Designing a Minibinder for HypA

Binding the edge of a β-strand poses a chemical problem: backbone hydrogen bonds must line up while the side chains suit the greasy and charged patches alongside. Here that edge, with a neighbouring helix and loops, belongs to the bacterial hydrogenase maturation factor HypA. All structures and outcomes below come from a structure prediction model, and real binding may differ.

Target sequence: MHEVSIALCLLDIIEKKCREEGCQTVESVRVRLGKASGVQPEAFSFAFEVVKKDTLARNARFMIDLIPLGGTCSACGNRFTTEEAYILECPACGFPSLQVTQGYELEIVEMEVE

Starting binder, 74 residues: HPSPFSLEYSKEMEYRSEGNVYDVNFDISLSRDENGKLTLRLSLRVESKGKLPTSDEFDRIAEIFLATAREVLQ

Predicted structure:
Amino acid sequence: MHEVSIALCLLDIIEKKCREEGCQTVESVRVRLGKASGVQPEAFSFAFEVVKKDTLARNARFMIDLIPLGGTCSACGNRFTTEEAYILECPACGFPSLQVTQGYELEIVEMEVE
Amino acid sequence: HPSPFSLEYSKEMEYRSEGNVYDVNFDISLSRDENGKLTLRLSLRVESKGKLPTSDEFDRIAEIFLATAREVLQ
């Protein structure tokens, strides 16, 4: 699965930039992850815990915010969200084609360093 | 104290796969504030009309994003 590969790449970017900027430690990393992305949050969190051990981030707090799938219906304009990883039709009117505007994110939104 | 700076990169693109089109946004920034605090933001977002991206499609987009972030931030 790709969670370890993404975690390794993100951590490599973080550590390299921290080293270049003279940071001694990474204190925390906050990630926003879309629920429909296919990236499993527990596996992603575990991958970070494993790969961080010999890095400047070895003591970092790692936090994931899950972003629900959501958007608007092209037919009725209803704004929707769902806790599911998929949606086939508008929950208000049944129209089977939606504008999906959230649920497919991979974001580092803040990082604390020293 | 260290000098503040800001580097920002944004890209909007269409990703086409099997007749479907997805709107893709990359946002990459690195900044240091007046107190010397370093902030790194890496943001990939994908939007669709109709068909949802598969996890394989998202993986391919994420690979492009991470490669872009490495180049922008080097």

The binder's third strand pairs with the target from around V100 to I108, and the binder's helix lies against target C9, I13 and K17. Every change is made in the binder, and each mutant is compared with the baseline, the best design so far.

Should the mutant with L to Q at position 52 and E to K at position 63 be considered a downgrade from the starting design?

Prediction: No, an upgrade. In the loop after the pairing strand, binder L52 rests against target Y86, V100 and Y104. Q52 still meets Y86 and V100, and its amide adds hydrogen bonds to Y104 and the backbone of I87. Helix position 63 makes no lasting target contact with either residue. The new bonds are a plausible cause, though the changes are not tested separately. Both enter the baseline.

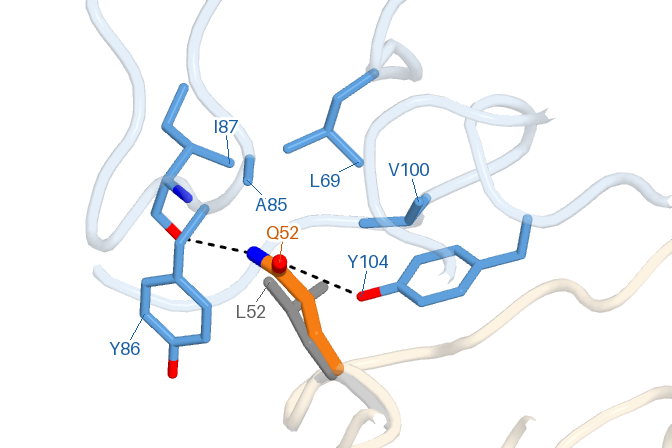
L to Q at binder position 52 near target Y86, I87, V100 and Y104, with the old side chain gray, the new one orange and target residues blue. These views use one predicted model apiece and draw its polar contacts as dashes; the text counts only contacts that most of the models share.

Is F to L at position 65 harmful or helpful?

Prediction: Harmful, apparently. Either residue at this helix position only grazes target L106. Elsewhere, binder L42 loses target I13, and binder P53 loses its backbone hydrogen bond to target Y104. The larger ring may support the binder's own core, holding other residues in place.

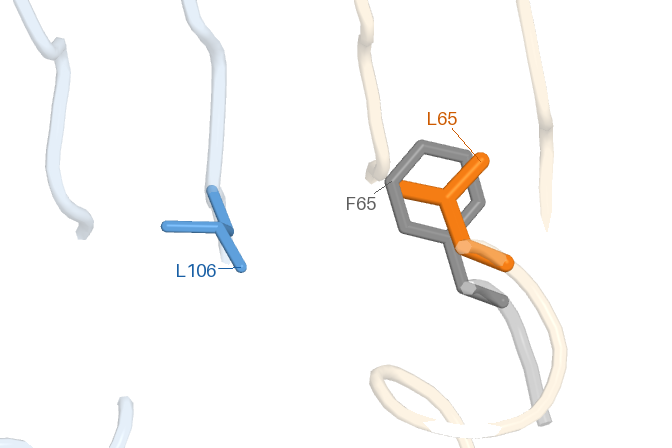
F to L at binder position 65, beside target L106.

Which label fits L to V at position 38 together with S to G at position 48: beneficial, detrimental or neutral?

Prediction: Strongly detrimental. Near one end of the pairing strand, binder L38 touches target E21, and V38 adds C23 and V113. At the other end, G48 lacks the backbone hydrogen bond that S48 makes with target V100. Flexible glycine may fray the strand, but either change could be responsible.

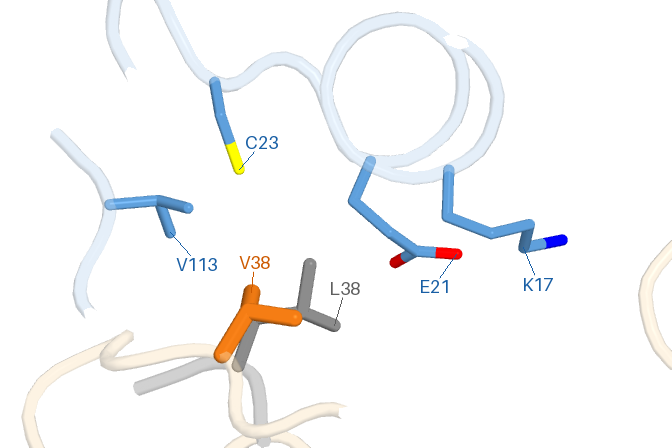
L to V at binder position 38, near target E21, C23 and V113.

Does P to L at position 53 count as a downgrade from the baseline?

Prediction: No, an upgrade. Both loop residues lie against target Y104 and hydrogen-bond to it through their backbone. Binder V46 even loses its backbone bond to Y104, and binder Q52 its contact with target V100, so the contacts do not explain the gain. Leucine may let the loop settle more comfortably than rigid proline does. L53 joins Q52 and K63 in the baseline.

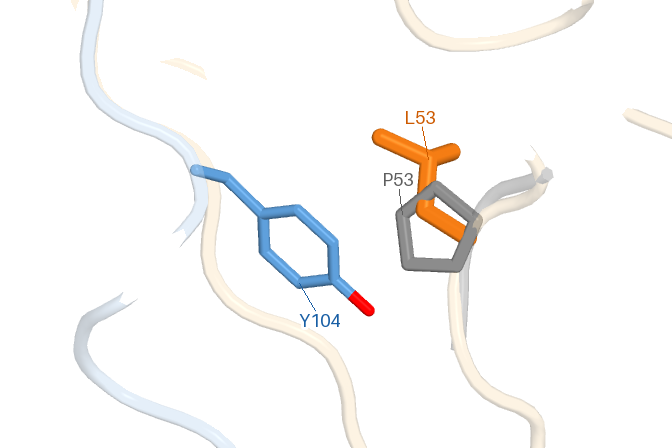
P to L at binder position 53, beside target Y104.

Is it harmful or helpful to combine L to F at position 38 with A to P at position 69?

Prediction: Very harmful, apparently. Binder F38 touches target E21 just as leucine does, and P69 presses on target I13, which alanine only brushes. However, proline lacks the backbone NH that a helix needs, so it may distort the binder's helix. A cost from F38 cannot be excluded.

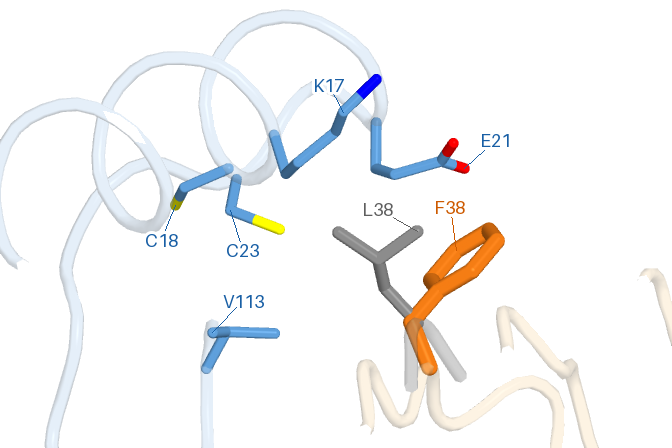
L to F at binder position 38, near target K17, E21 and C23.

Choose one label for L to W at position 42 plus L to Y at position 73: beneficial, detrimental or neutral.

Prediction: Detrimental, by a wide margin. From the pairing strand, binder L42 meets target I13 and I108, and W42 also reaches C9 and L10. At the helix end, Y73 keeps leucine's hold on target K17 and adds I13. Meanwhile binder L40 loses target I14, and binder L66 loses target L10. One or both rings may crowd a space that leucine already fills.

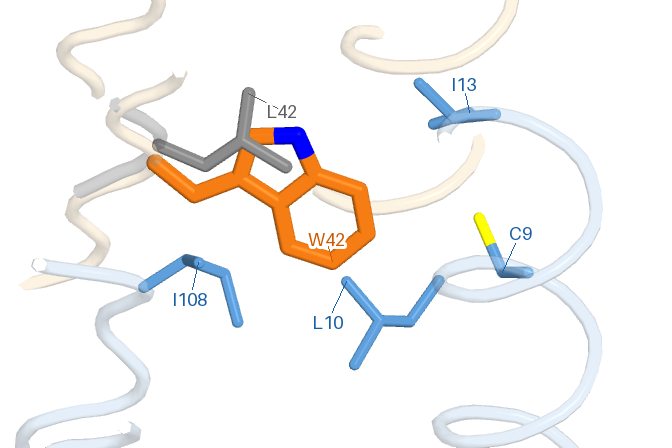
L to W at binder position 42, among target C9, L10, I13 and I108.

Would L to Q at position 30 with F to N at position 58 be a downgrade?

Prediction: Yes, a large one. On the second strand, binder L30 hardly reaches target K17, whereas Q30 hydrogen-bonds to K17 and E21. In the helix, F58 lies against target S37 and Y104; N58 keeps S37 and bonds to the backbone of A36, but leaves Y104. The polar gains seem not to repay the lost hydrophobic packing, though the blame cannot be divided.

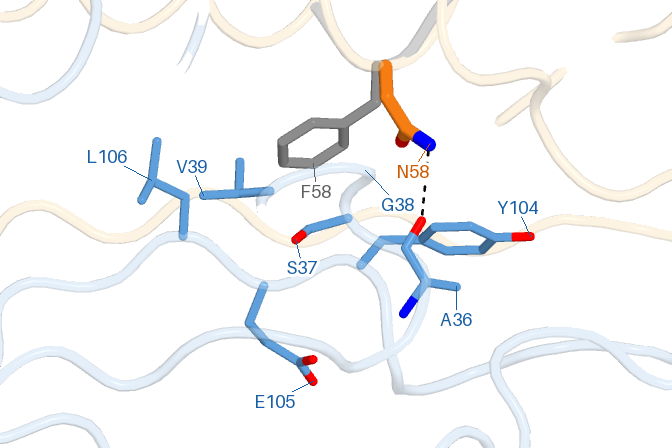
F to N at binder position 58, near target A36, S37 and Y104.

Does L to M at position 53, paired with L to F at position 66, harm or help?

Prediction: It appears to harm. Binder M53 keeps leucine's contacts with target Y104. In the helix, L66 sits against target I6, C9 and L10, and F66 adds L106. With no contact lost, the cause is unclear; the stiff ring or the more flexible methionine may fit less well.

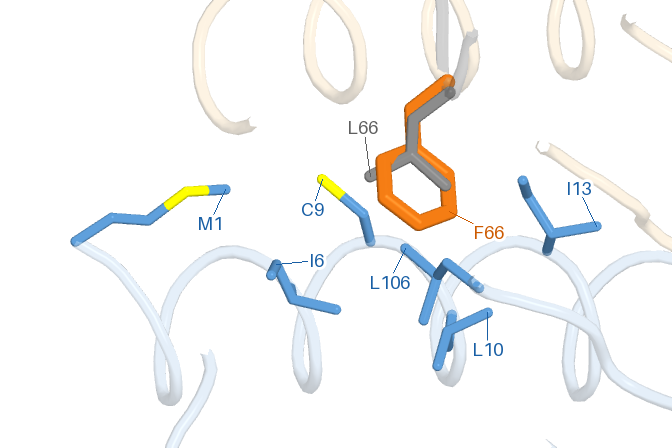
L to F at binder position 66, among target I6, C9, L10 and L106.

Is R to N at position 32 with L to H at position 44 beneficial, detrimental or neutral?

Prediction: Strongly detrimental. Binder R32, on the second strand, forms a salt bridge with target E21 that short, uncharged N32 cannot replace. In the pairing strand, H44 still touches target L106 and bonds to the backbone of Y104, but loses the backbone pairing that L44 has with L106. Either loss could matter.

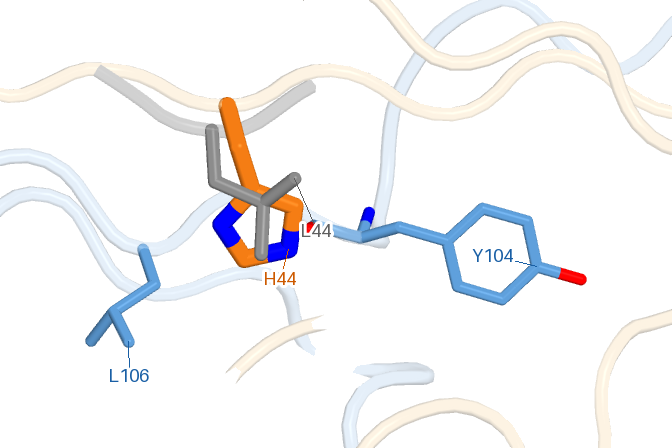
L to H at binder position 44, near target Y104 and L106.

Should K to Q at position 63 be considered a downgrade?

Prediction: No, essentially a lateral move. Neither residue holds a contact with the target from this helix position. The positive charge seems dispensable, which hints that Q52 drives the earlier paired gain, although removing E63 could also contribute. The baseline keeps K63.

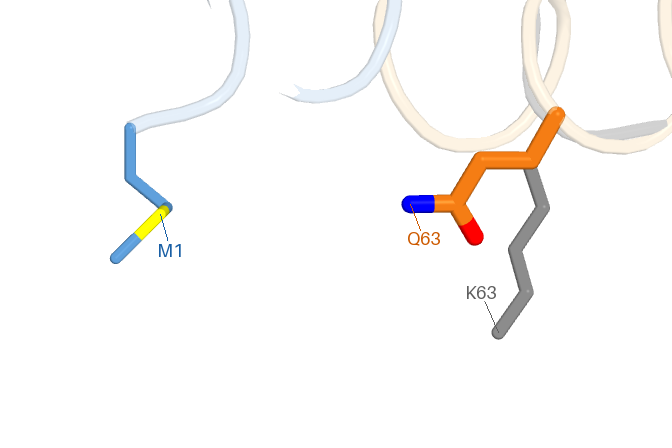
K to Q at binder position 63, with target M1.

Is L to V at position 40 harmful or helpful?

Prediction: Harmful, apparently. Binder L40 extends from the pairing strand to both I14 on the target's helix and M111 on its strand. V40 reaches only M111. Valine generally suits strands, but here it seems too short to span the hydrophobic gap.

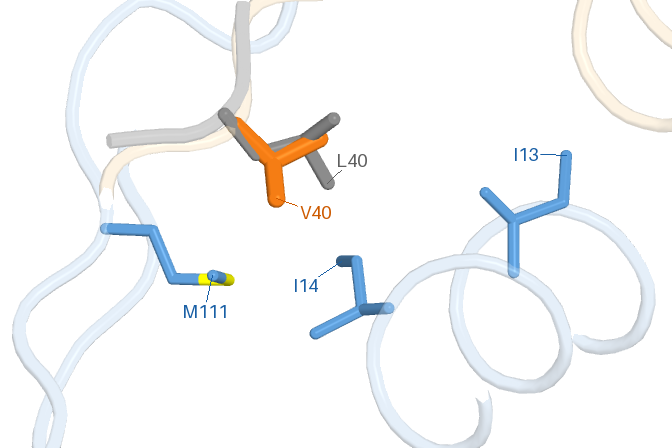
L to V at binder position 40, near target I14 and M111.

Choose one label for R to L at position 70: beneficial, detrimental or neutral.

Prediction: Detrimental. From the helix, binder R70 leans on target I13 and forms a salt bridge with D12. L70 keeps the greasy contact but has no charge to offer D12, which probably explains the decline.

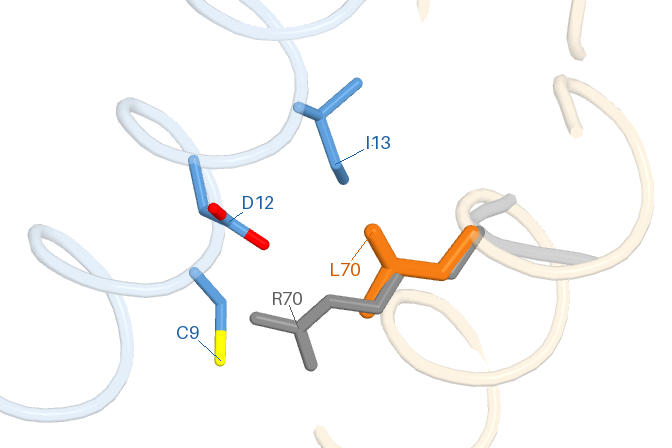
R to L at binder position 70, near target D12 and I13.

Is L to N at position 30 a downgrade from the baseline?

Prediction: Yes, a downgrade. Binder N30 sits more closely against target K17 than leucine does, but binder L73 loses its backbone hydrogen bond to that lysine. Since the mutant containing Q30 also falls behind, a hydrophobic residue here may help position the end of the binder's helix.

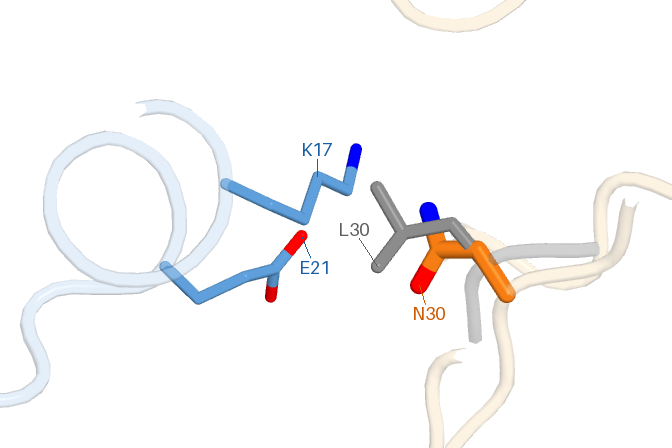
L to N at binder position 30, near target K17 and E21.

Are L to K at position 42 and F to Y at position 58 together harmful or helpful?

Prediction: Very harmful, apparently. The model cannot place this mutant on the target reliably, so its contacts are unknown. In the baseline, binder L42 meets target I13 and I108, and binder F58 meets target S37 and Y104. Burying a charge between isoleucines is the likelier problem, but the added hydroxyl of Y58 is never tested alone.

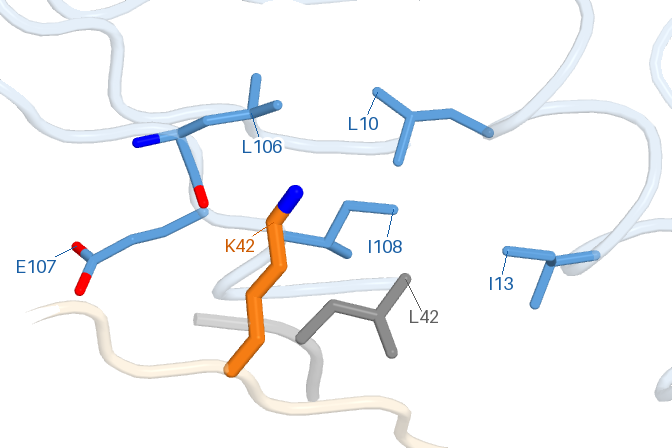
L to K at binder position 42, with the mutant laid onto the earlier design's pose near target L10, I13 and I108.

Which label suits F to S at position 58: beneficial, detrimental or neutral?

Prediction: Strongly detrimental. Binder S58 hydrogen-bonds to the backbone of target S37 but gives up the ring's packing against S37 and Y104. This single change echoes the mutant containing N58, suggesting that a small polar group cannot replace a broad hydrophobic face here.

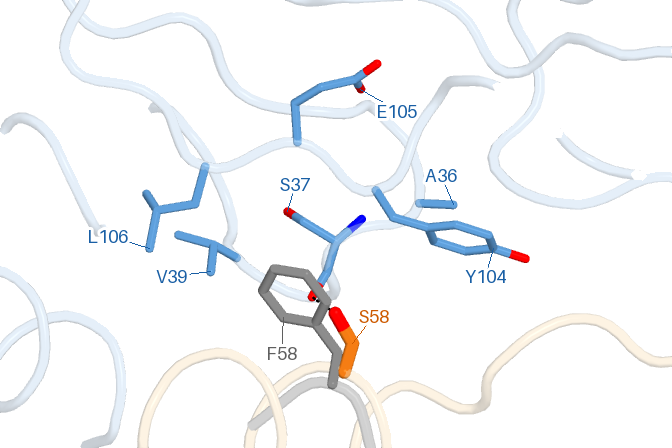
F to S at binder position 58, near target S37 and Y104.

Should K to R at position 37 be considered a downgrade?

Prediction: Yes, a downgrade. At the start of the pairing strand, neither residue keeps hold of the target, and the charge is unchanged. Binder V46 even regains its backbone bond with target Y104. The contacts leave this result unexplained.

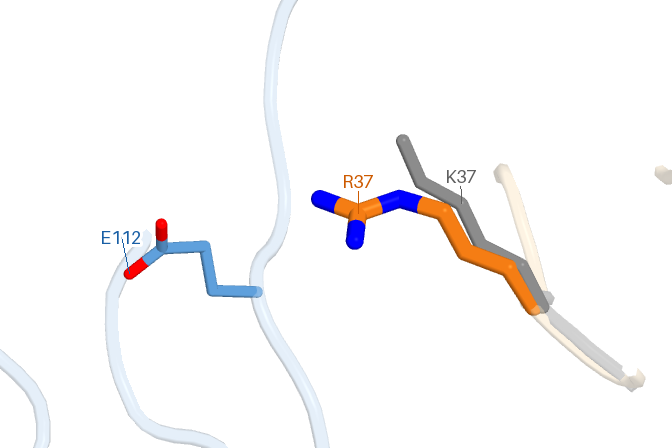
K to R at binder position 37, with target E112.

The best design overall carries L to Q at position 52, P to L at position 53 and E to K at position 63. It is predicted to be far better than the start, with a confidently modelled interface.

Final sequence: HPSPFSLEYSKEMEYRSEGNVYDVNFDISLSRDENGKLTLRLSLRVESKGKQLTSDEFDRIAKIFLATAREVLQ

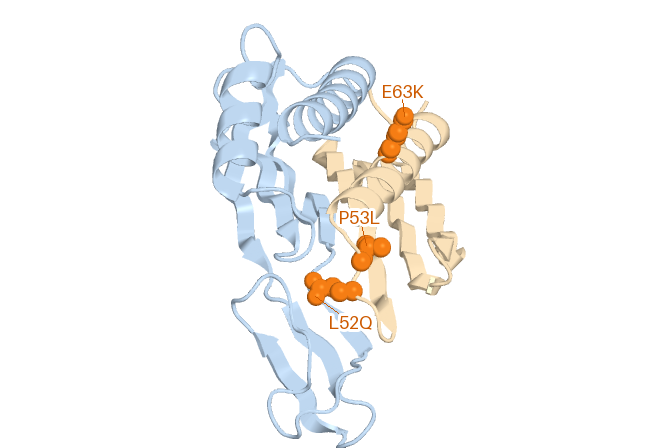
The final complex, with the target pale blue, the binder pale orange and the side chains that differ from the start as orange spheres.

For this target, the predictions favor a binder strand whose backbone pairs with target I108, L106 and V100 through positions 42, 44 and 48. They favor leucine-sized hydrophobic side chains at binder positions 40, 42, 44 and 66, facing target I14 and M111, I13 and I108, L106, and L10 respectively. The evidence is most direct at 40, as the others change only in pairs.

Around target Y104, the predictions favor phenylalanine at binder position 58 and leucine at 53. Glutamine at 52 offers hydrogen bonds to the nearby target loop, finally modelled to the backbone of A85 and I87. Target acids call for arginine: binder R70 for D12 and, less certainly, binder R32 for E21. Binder R45 also pairs with target E107, but is untested. Binder L30 and F65 are worth keeping despite little target contact, while position 63 accepts lysine or glutamine.

The predictions argue against small polar residues at 30 or 58 and a shorter side chain at 40. Paired changes also caution against charge or extra bulk at 42, glycine in the pairing strand and proline within the helix. Added contacts alone are a poor guide, since several mutants gain them and still fare worse in the model.